# Side-chain changes in a nanobody designed against DndE

The starting nanobody covered a largely helical surface of the bacterial DNA sulfur modification protein DndE, where leucine and phenylalanine side chains lay among charged and polar ones. No experimental measurements were used, so all structures and binding effects are computational predictions.

Target sequence: MRLRATPQSRRATSGSKWSSLMLPKRLRISKGATDNLKMLKGRTGLTPNLICRMALLLSLEDGPKGGLRNVEDLGSEFNSPTLFGEFAFLFESLIRQVHGELDTRQCAAVIVSHIDDGLERLRKSRSLSDLVQHSGLLSSVE

Starting nanobody sequence: QVQLVESGGGLVQPGRSLRLSCAASGYSQGPFAMAWYRQAPGKQRELVASISSGGNTIYADSVKGRFTISRDNGKNTVYLQMNSLKPEDTAVYYCNVLLLDYWGQGTQVTVSS

Backbone model:
Amino acid sequence: MRLRATPQSRRATSGSKWSSLMLPKRLRISKGATDNLKMLKGRTGLTPNLICRMALLLSLEDGPKGGLRNVEDLGSEFNSPTLFGEFAFLFESLIRQVHGELDTRQCAAVIVSHIDDGLERLRKSRSLSDLVQHSGLLSSVE
Amino acid sequence: QVQLVESGGGLVQPGRSLRLSCAASGYSQGPFAMAWYRQAPGKQRELVASISSGGNTIYADSVKGRFTISRDNGKNTVYLQMNSLKPEDTAVYYCNVLLLDYWGQGTQVTVSS
């Protein structure tokens, strides 16, 4: 087992034709999502960033529908580099695959919606409980 | 405790194929994604491919059509089939469970004529 320095993905804007970074620099989730996140953190011991990544992946896997909810953004705020860590490119790619090219505002809206949807799915999921139980999740094992 | 062990790397000529495996132990199956990343000397680590628990896949543009990610539903194993290998595919390949913020030792792939 090994820890190593986390590389950062950087996107460059140049004179050649290249799509710009879609991910917002900051993101505010709903109050409902914030409450679900607090409960899931208490239940699992996982960090809010990890839980949000799980929620986002789970919701995106089911296609665009979870990203089209009209949710308020009055809850917790996240710094996107911290929220996504080394997985920013993965999330940007998945969002583009599911929703197409988005500007930063549109991308923020679909992410907040997907997190809301995904946190609801995680709250109901037996698999999260099993993962936590059997893995000793995961940072505590290390 | 969770362990991720990559295997299957090696030295091959351009145009040949390799199949990488990533075995995960110490946890039961769950709703998580697994991914392959690679890091060439002096470069940042980049996503190669990912596969969700439901089987949805993402590929980096540089490997689409050449690489195939798959997983065995009955095992905690993910595979990367790498066809039509090119010198620019030379890198250390790492697997990762996206629920975990750490990396193993990886497996070296070298494509050289």

Residues are numbered sequentially along each chain, without an antibody numbering scheme. Initially, the nanobody's CDR1 touched target Leu57 and Ser135, CDR2 met Glu61, Leu94 and Gln97, and CDR3 met Arg53 and Phe87. Its framework lay against target Glu86, Phe87, Phe89 and Leu90. Each candidate was built from, and compared with, the best design so far, called the current lead.

## Thr57→Val

Introducing Thr57→Val left predicted binding about steady, and the starting design remained the lead. In CDR2, Thr57 had formed a backbone hydrogen bond to target Gln97, whereas valine made no lasting contact. The pose shifted, and binder Ser52 lost its hydrogen bond to target Glu61. The contacts did not explain why these losses were tolerated.

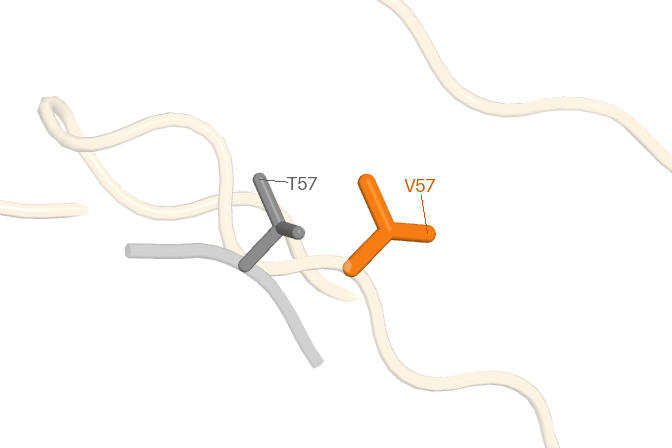
Thr57→Val, with no target residue near enough to draw; close-ups show the old side chain in gray, the new one in orange and target residues in blue. Dashes in these pictures mark polar contacts in a single prediction; the text follows the consensus of the predictions, so the two can differ.

## Asp101→Asn

The model indicated that Asp101→Asn weakened the interface, and the change was dropped. This CDR3 aspartate had formed a salt bridge with target Arg53. The similarly shaped but uncharged amide gave no reliable pose, suggesting that the charge helped in this setting.

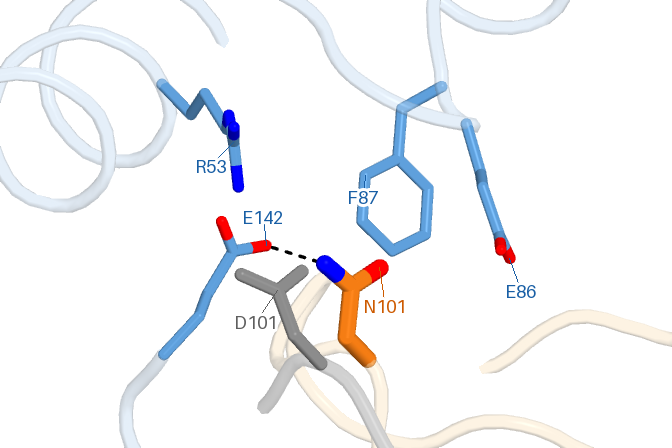
Asp101→Asn with target Arg53, Glu86 and Phe87.

## Pro31→Gln

Pro31→Gln was predicted to be detrimental to binding and was not kept. The CDR1 proline had only grazed target Ser127 and Leu128, and the glutamine variant could not be placed with confidence. Such light contacts did not account for the decline.

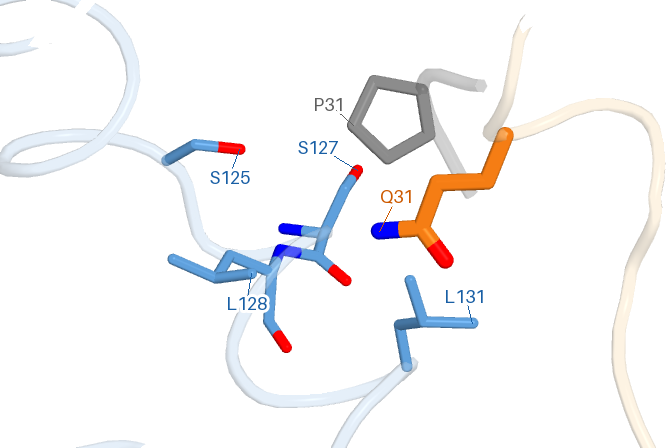
Pro31→Gln laid onto the earlier pose, with target Ser127 and Leu128.

## Gly54→Lys

With Gly54→Lys in place, the modelled nanobody engaged the target better, and this candidate became the lead. The CDR2 glycine had offered a backbone hydrogen bond to target Glu61, whereas lysine formed a salt bridge with neighboring Asp62. A positive charge beside these acidic residues apparently outweighed the loss of binder Ser52's hydrogen bond to Glu61.

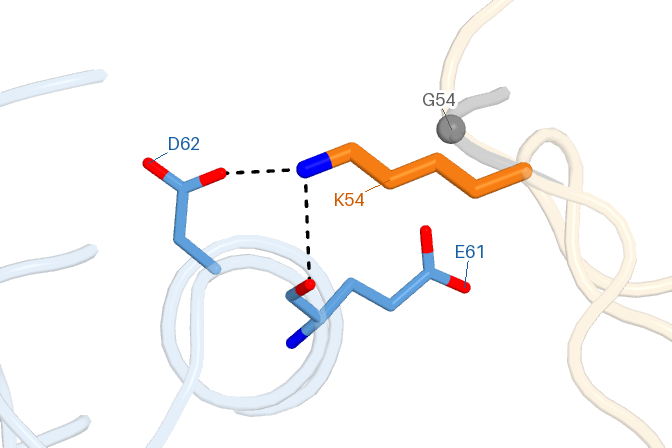
Gly54→Lys with target Glu61 and Asp62.

## Pro31→Arg

For Pro31→Arg, the computed verdict was impaired binding, so the lead stood. Pro31 had now been brushing target Leu58 and Glu61. With arginine there, no dependable pose emerged, and the contacts offered no clear cause.

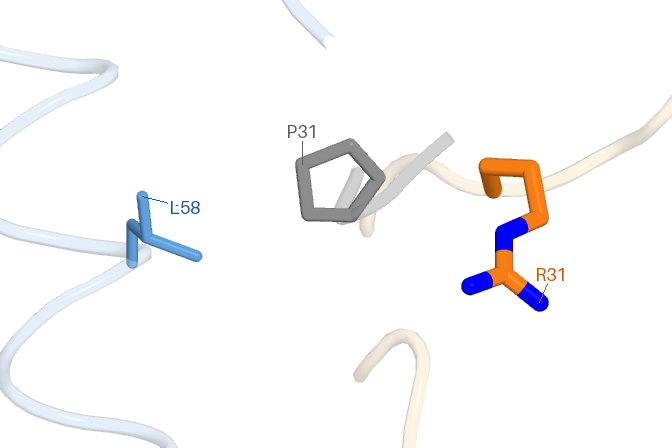
Pro31→Arg laid onto the earlier pose, with target Leu58.

## Tyr27→Asn/Asp101→Gln

Tyr27→Asn/Asp101→Gln probably lowered affinity, according to the prediction, and was set aside. Tyr27 in CDR1 had rested against target Leu131, while Asp101 paired with target Arg53. The candidate lacked both the aromatic ring and the charge, and its placement was uncertain. Either loss could have been responsible.

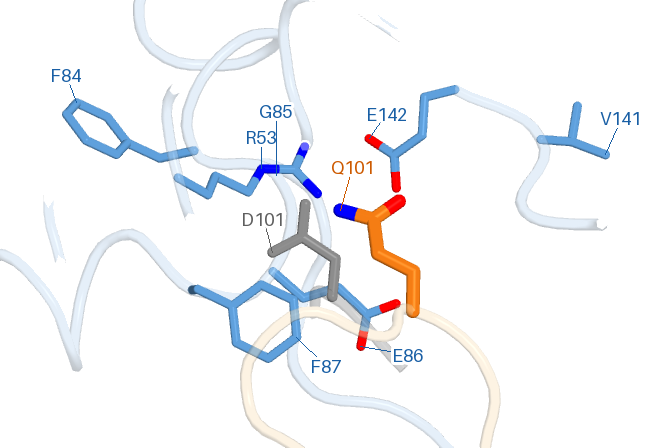
Asp101→Gln with target Arg53, Glu86 and Phe87.

## Lys54→Glu

Introducing Lys54→Glu gave far looser predicted binding, and lysine stayed. The salt bridge to target Asp62 was no longer possible, and the model found no convincing pose. A carboxylate beside target Glu61 and Asp62 probably turned attraction into repulsion.

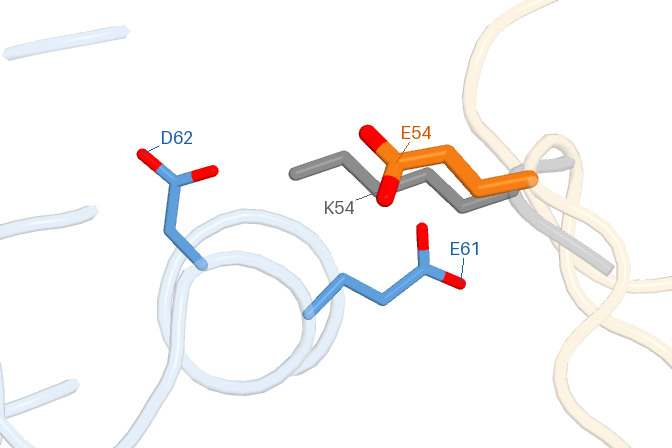
Lys54→Glu laid onto the earlier pose, with target Glu61 and Asp62.

## Asn56→Ile/Ile58→Val

The model indicated that Asn56→Ile/Ile58→Val strengthened the interface, and both CDR2 changes were carried forward. Asn56 had held no stable contact in the current lead, but isoleucine packed against target Glu61. Val58 kept its predecessor's contacts with target Ser93 and Leu94 and added Leu90. Better nonpolar packing was a plausible cause, although neither change was tested alone.

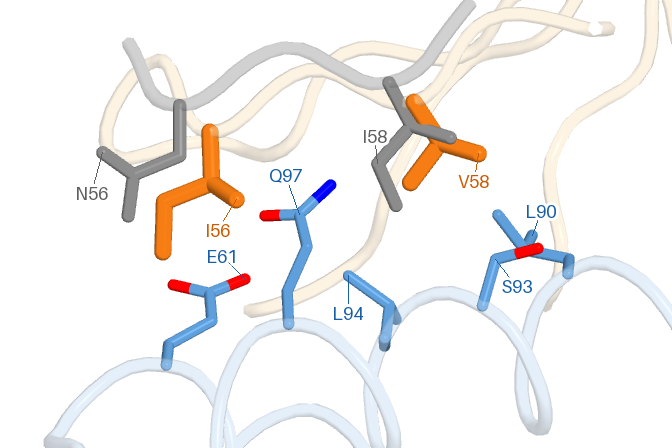
Asn56→Ile/Ile58→Val with target Glu61, Leu90, Ser93 and Leu94.

## Gly26→Met/Pro31→Trp

Gly26→Met/Pro31→Trp was predicted to be roughly neutral for binding and was not adopted. In CDR1, Met26 only skimmed target His134, as glycine had. Pro31 had lain against target Ser127; tryptophan kept that contact, added a hydrogen bond to it and reached Leu58 and Leu122. The broader contact brought no evident advantage.

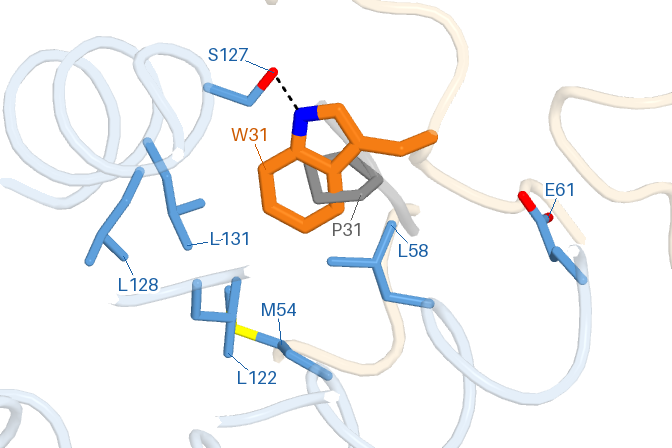
Pro31→Trp with target Leu58, Leu122 and Ser127.

## Ser52→Thr

With Ser52→Thr in place, predicted engagement exceeded that of the current lead, which this candidate replaced. The CDR2 serine had scarcely touched target Glu61, whereas threonine both packed against it and hydrogen-bonded to it. The pose shifted, and the backbone of binder Ser53 also bonded to Glu61. The added methyl group may have helped orient the hydroxyl.

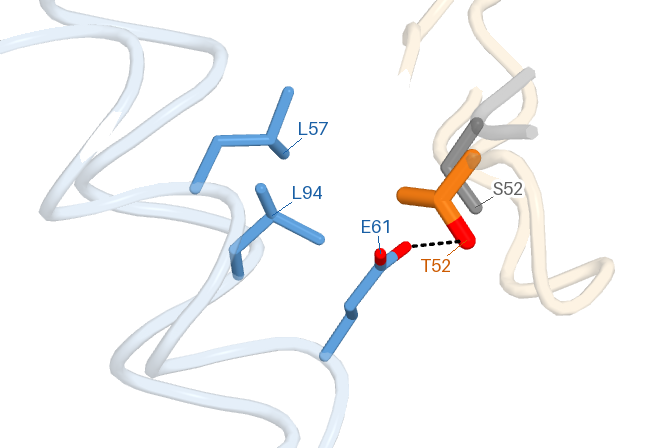
Ser52→Thr with target Leu57, Glu61 and Leu94.

## Lys54→Ile

For Lys54→Ile, the computed verdict was weaker binding, and the change was discarded. Isoleucine preserved lysine's packing against target Glu61 but lost the salt bridge to Asp62. In the framework, Trp103 exchanged target Phe87 for Glu86. Packing alone apparently could not replace the charge.

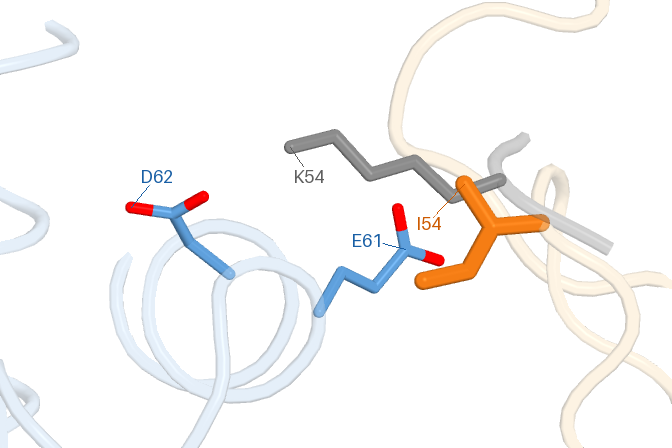
Lys54→Ile with target Glu61 and Asp62.

## Leu99→Val

Leu99→Val probably made no real difference to predicted affinity, and leucine was retained. In CDR3, it had contacted target Phe87, Leu90 and Phe91. Valine kept both phenylalanines and traded Leu90 for Arg53. Binder Ser50 also lost contact with target Leu90, and binder Thr52 lost its hydrogen bond to target Glu61, without an evident net cost.

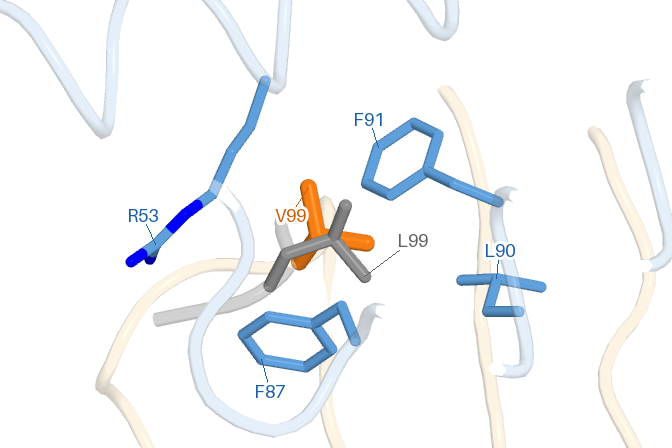
Leu99→Val with target Arg53, Phe87, Leu90 and Phe91.

## Asn96→Ser/Asp101→Ser

Introducing Asn96→Ser/Asp101→Ser left predicted binding about level, so the lead was unchanged. Neither CDR3 serine held a steady contact, removing Asn96's packing against target Phe87 and Asp101's salt bridge to target Arg53. The pose shifted, and framework contacts with target Glu86, Phe87 and Leu90 were lost.

Meanwhile, binder Lys54 gained a backbone hydrogen bond to target Glu61, and binder Leu100 met target Met54. These gains may have compensated, making the Arg53 salt bridge dispensable in this arrangement.

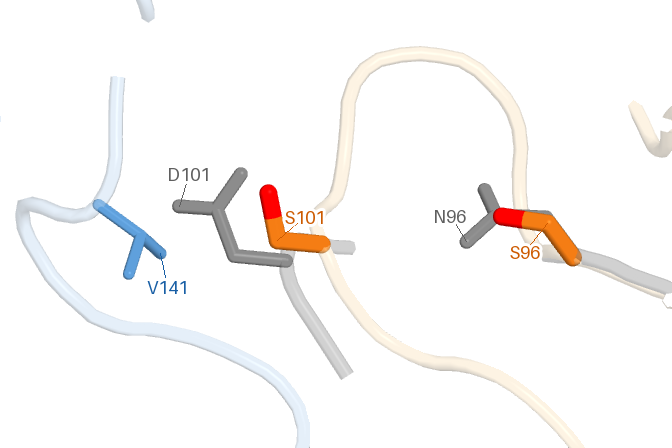
Asn96→Ser/Asp101→Ser with target Val141, the old binder laid onto the new pose.

## Leu99→Thr

The model indicated that Leu99→Thr left the interface about as strong, and the change was not taken forward. Threonine exchanged leucine's contacts with target Phe87, Leu90 and Phe91 for Arg53, Met54 and Leu57. Like valine, it suggested that a smaller branched side chain could find alternative partners here.

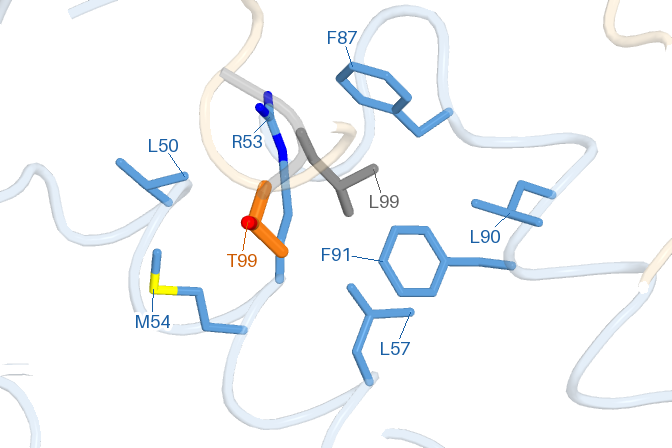
Leu99→Thr with target Arg53, Met54, Leu57, Phe87, Leu90 and Phe91.

## Lys54→Tyr

Lys54→Tyr was predicted to be strongly detrimental to binding, and the lead stood. Tyrosine still lay against target Glu61 but could not form the salt bridge to Asp62, and binder Ile56 lost its own contact with Glu61. The bulky ring may have disturbed neighboring packing, which would explain a larger penalty than with isoleucine.

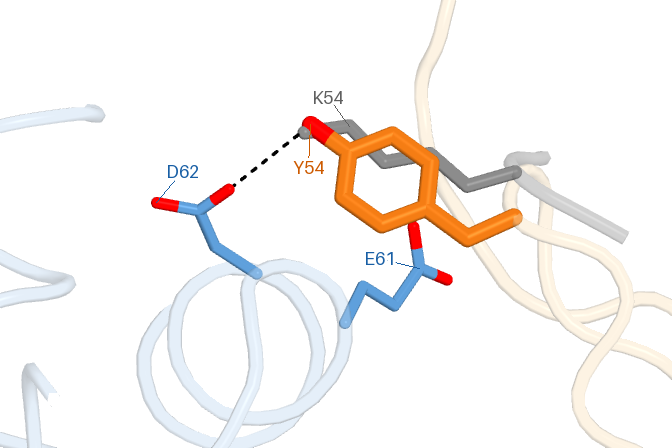
Lys54→Tyr with target Glu61 and Asp62.

## Tyr59→Asn/Leu100→Phe

With Tyr59→Asn/Leu100→Phe in place, the target was engaged better in the model, and this candidate became the lead. Position 59 in CDR2 only grazed target Phe89, before and after. In CDR3, Leu100 had contacted target Leu50 and Leu137, whereas phenylalanine contacted Leu50, Met54 and Leu138. The ring plausibly suited this nonpolar patch, but its contribution was not isolated.

The pose shifted, costing framework contacts with target Glu86, Phe87 and Phe89. Binder Leu99 reached target Leu50, and binder Lys54 gained a backbone hydrogen bond to target Glu61 while approaching the like charge of Arg121.

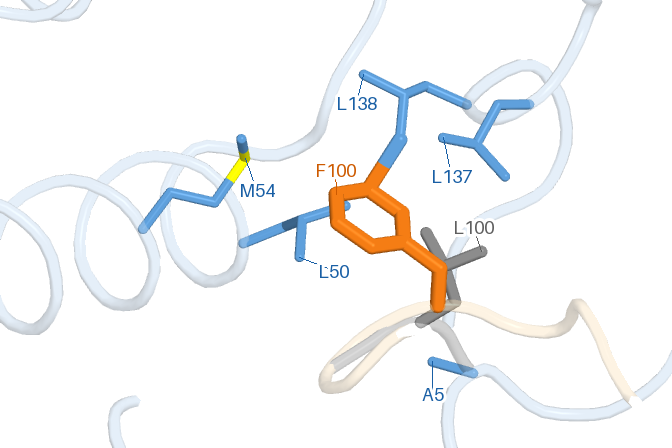
Leu100→Phe with target Leu50, Met54, Leu137 and Leu138.

## Gln29→Phe/Pro31→Arg

For Gln29→Phe/Pro31→Arg, the computed verdict was improved binding, and both CDR1 changes were kept. Position 29 made no stable contact in either form. Arg31 retained proline's packing against target Ser127 and added a hydrogen bond. As the pose shifted, binder Tyr102 left target Leu137 and hydrogen-bonded to Ser135, binder Leu99 left target Leu50, and Lys54 was no longer near target Arg121.

Arginine alone had been predicted to hurt an earlier lead. Its effect may therefore have depended on Phe29 or the intervening changes, or Phe29 may have supplied the gain indirectly.

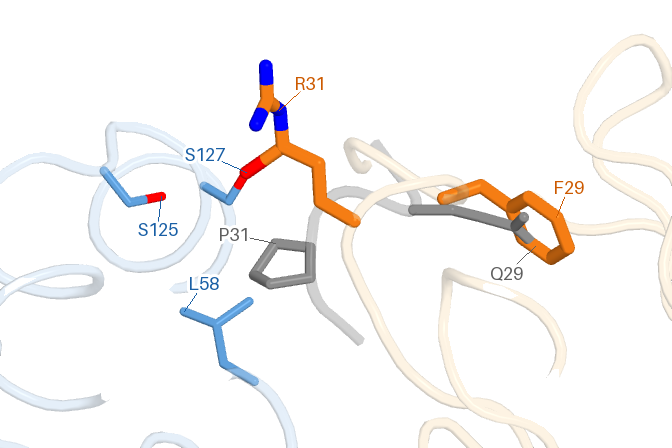
Gln29→Phe/Pro31→Arg with target Leu58, Ser125 and Ser127.

## Phe100→Pro

Phe100→Pro probably caused a large loss of affinity, according to the prediction, and was rejected. The ring had been lying against target Leu50, Met54, Leu128 and Leu131, whereas proline held no steady contact. The pose shifted, binder Arg31 and Phe32 left target Ser127, and Lys54 lost its backbone bond to target Glu61.

New contacts from binder Tyr27 to target His134 and binder Arg45 to target Glu86 did not make up the difference. Proline likely left the nonpolar patch uncovered and may also have distorted CDR3.

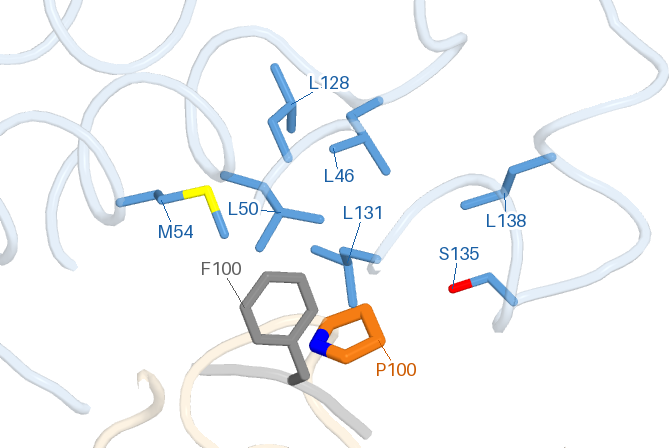
Phe100→Pro with target Leu50, Met54, Leu128 and Leu131.

## The final design

The best design overall carried Gln29→Phe/Pro31→Arg/Ser52→Thr/Gly54→Lys/Asn56→Ile/Ile58→Val/Tyr59→Asn/Leu100→Phe. It was predicted to bind far better than the starting nanobody, through a confidently modelled interface carried by the CDRs.

Final nanobody sequence: QVQLVESGGGLVQPGRSLRLSCAASGYSFGRFAMAWYRQAPGKQRELVASITSKGITVNADSVKGRFTISRDNGKNTVYLQMNSLKPEDTAVYYCNVLLFDYWGQGTQVTVSS

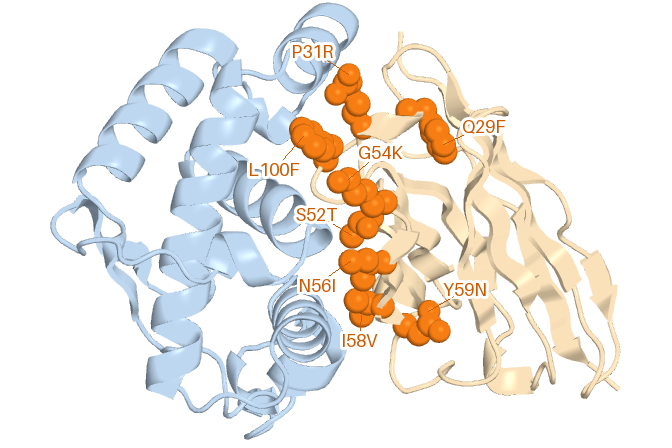
The final complex, with the target in pale blue, the binder in pale orange and side chains that differ from the start as orange spheres.

## What the target wants from a binder

At target Glu61 and Asp62, the predictions favored a positive side chain at binder position 54 and a small branched hydrogen-bond donor, threonine, at 52. They disfavored acidic, aliphatic and aromatic replacements for Lys54.

On the nonpolar surface, they favored a large hydrophobic side chain at binder position 100, covering target Leu50, Met54, Leu128 and Leu131 alongside binder Phe32. Proline at 100 was strongly disfavored. Branched aliphatic residues at binder positions 56 and 58 were favored as a pair, spanning target Glu61, Leu90 and Leu94. Binder Leu98 and Leu99 covered target Phe87, with position 99 also tolerating valine or threonine.

Binder Ser28, Arg31 and Tyr102 supplied hydrogen bonds to target Asp130, Ser127 and Ser135, respectively. Results at binder positions 31 and 101 varied with the accompanying changes, so the predictions favored judging those sites in the context of the whole design.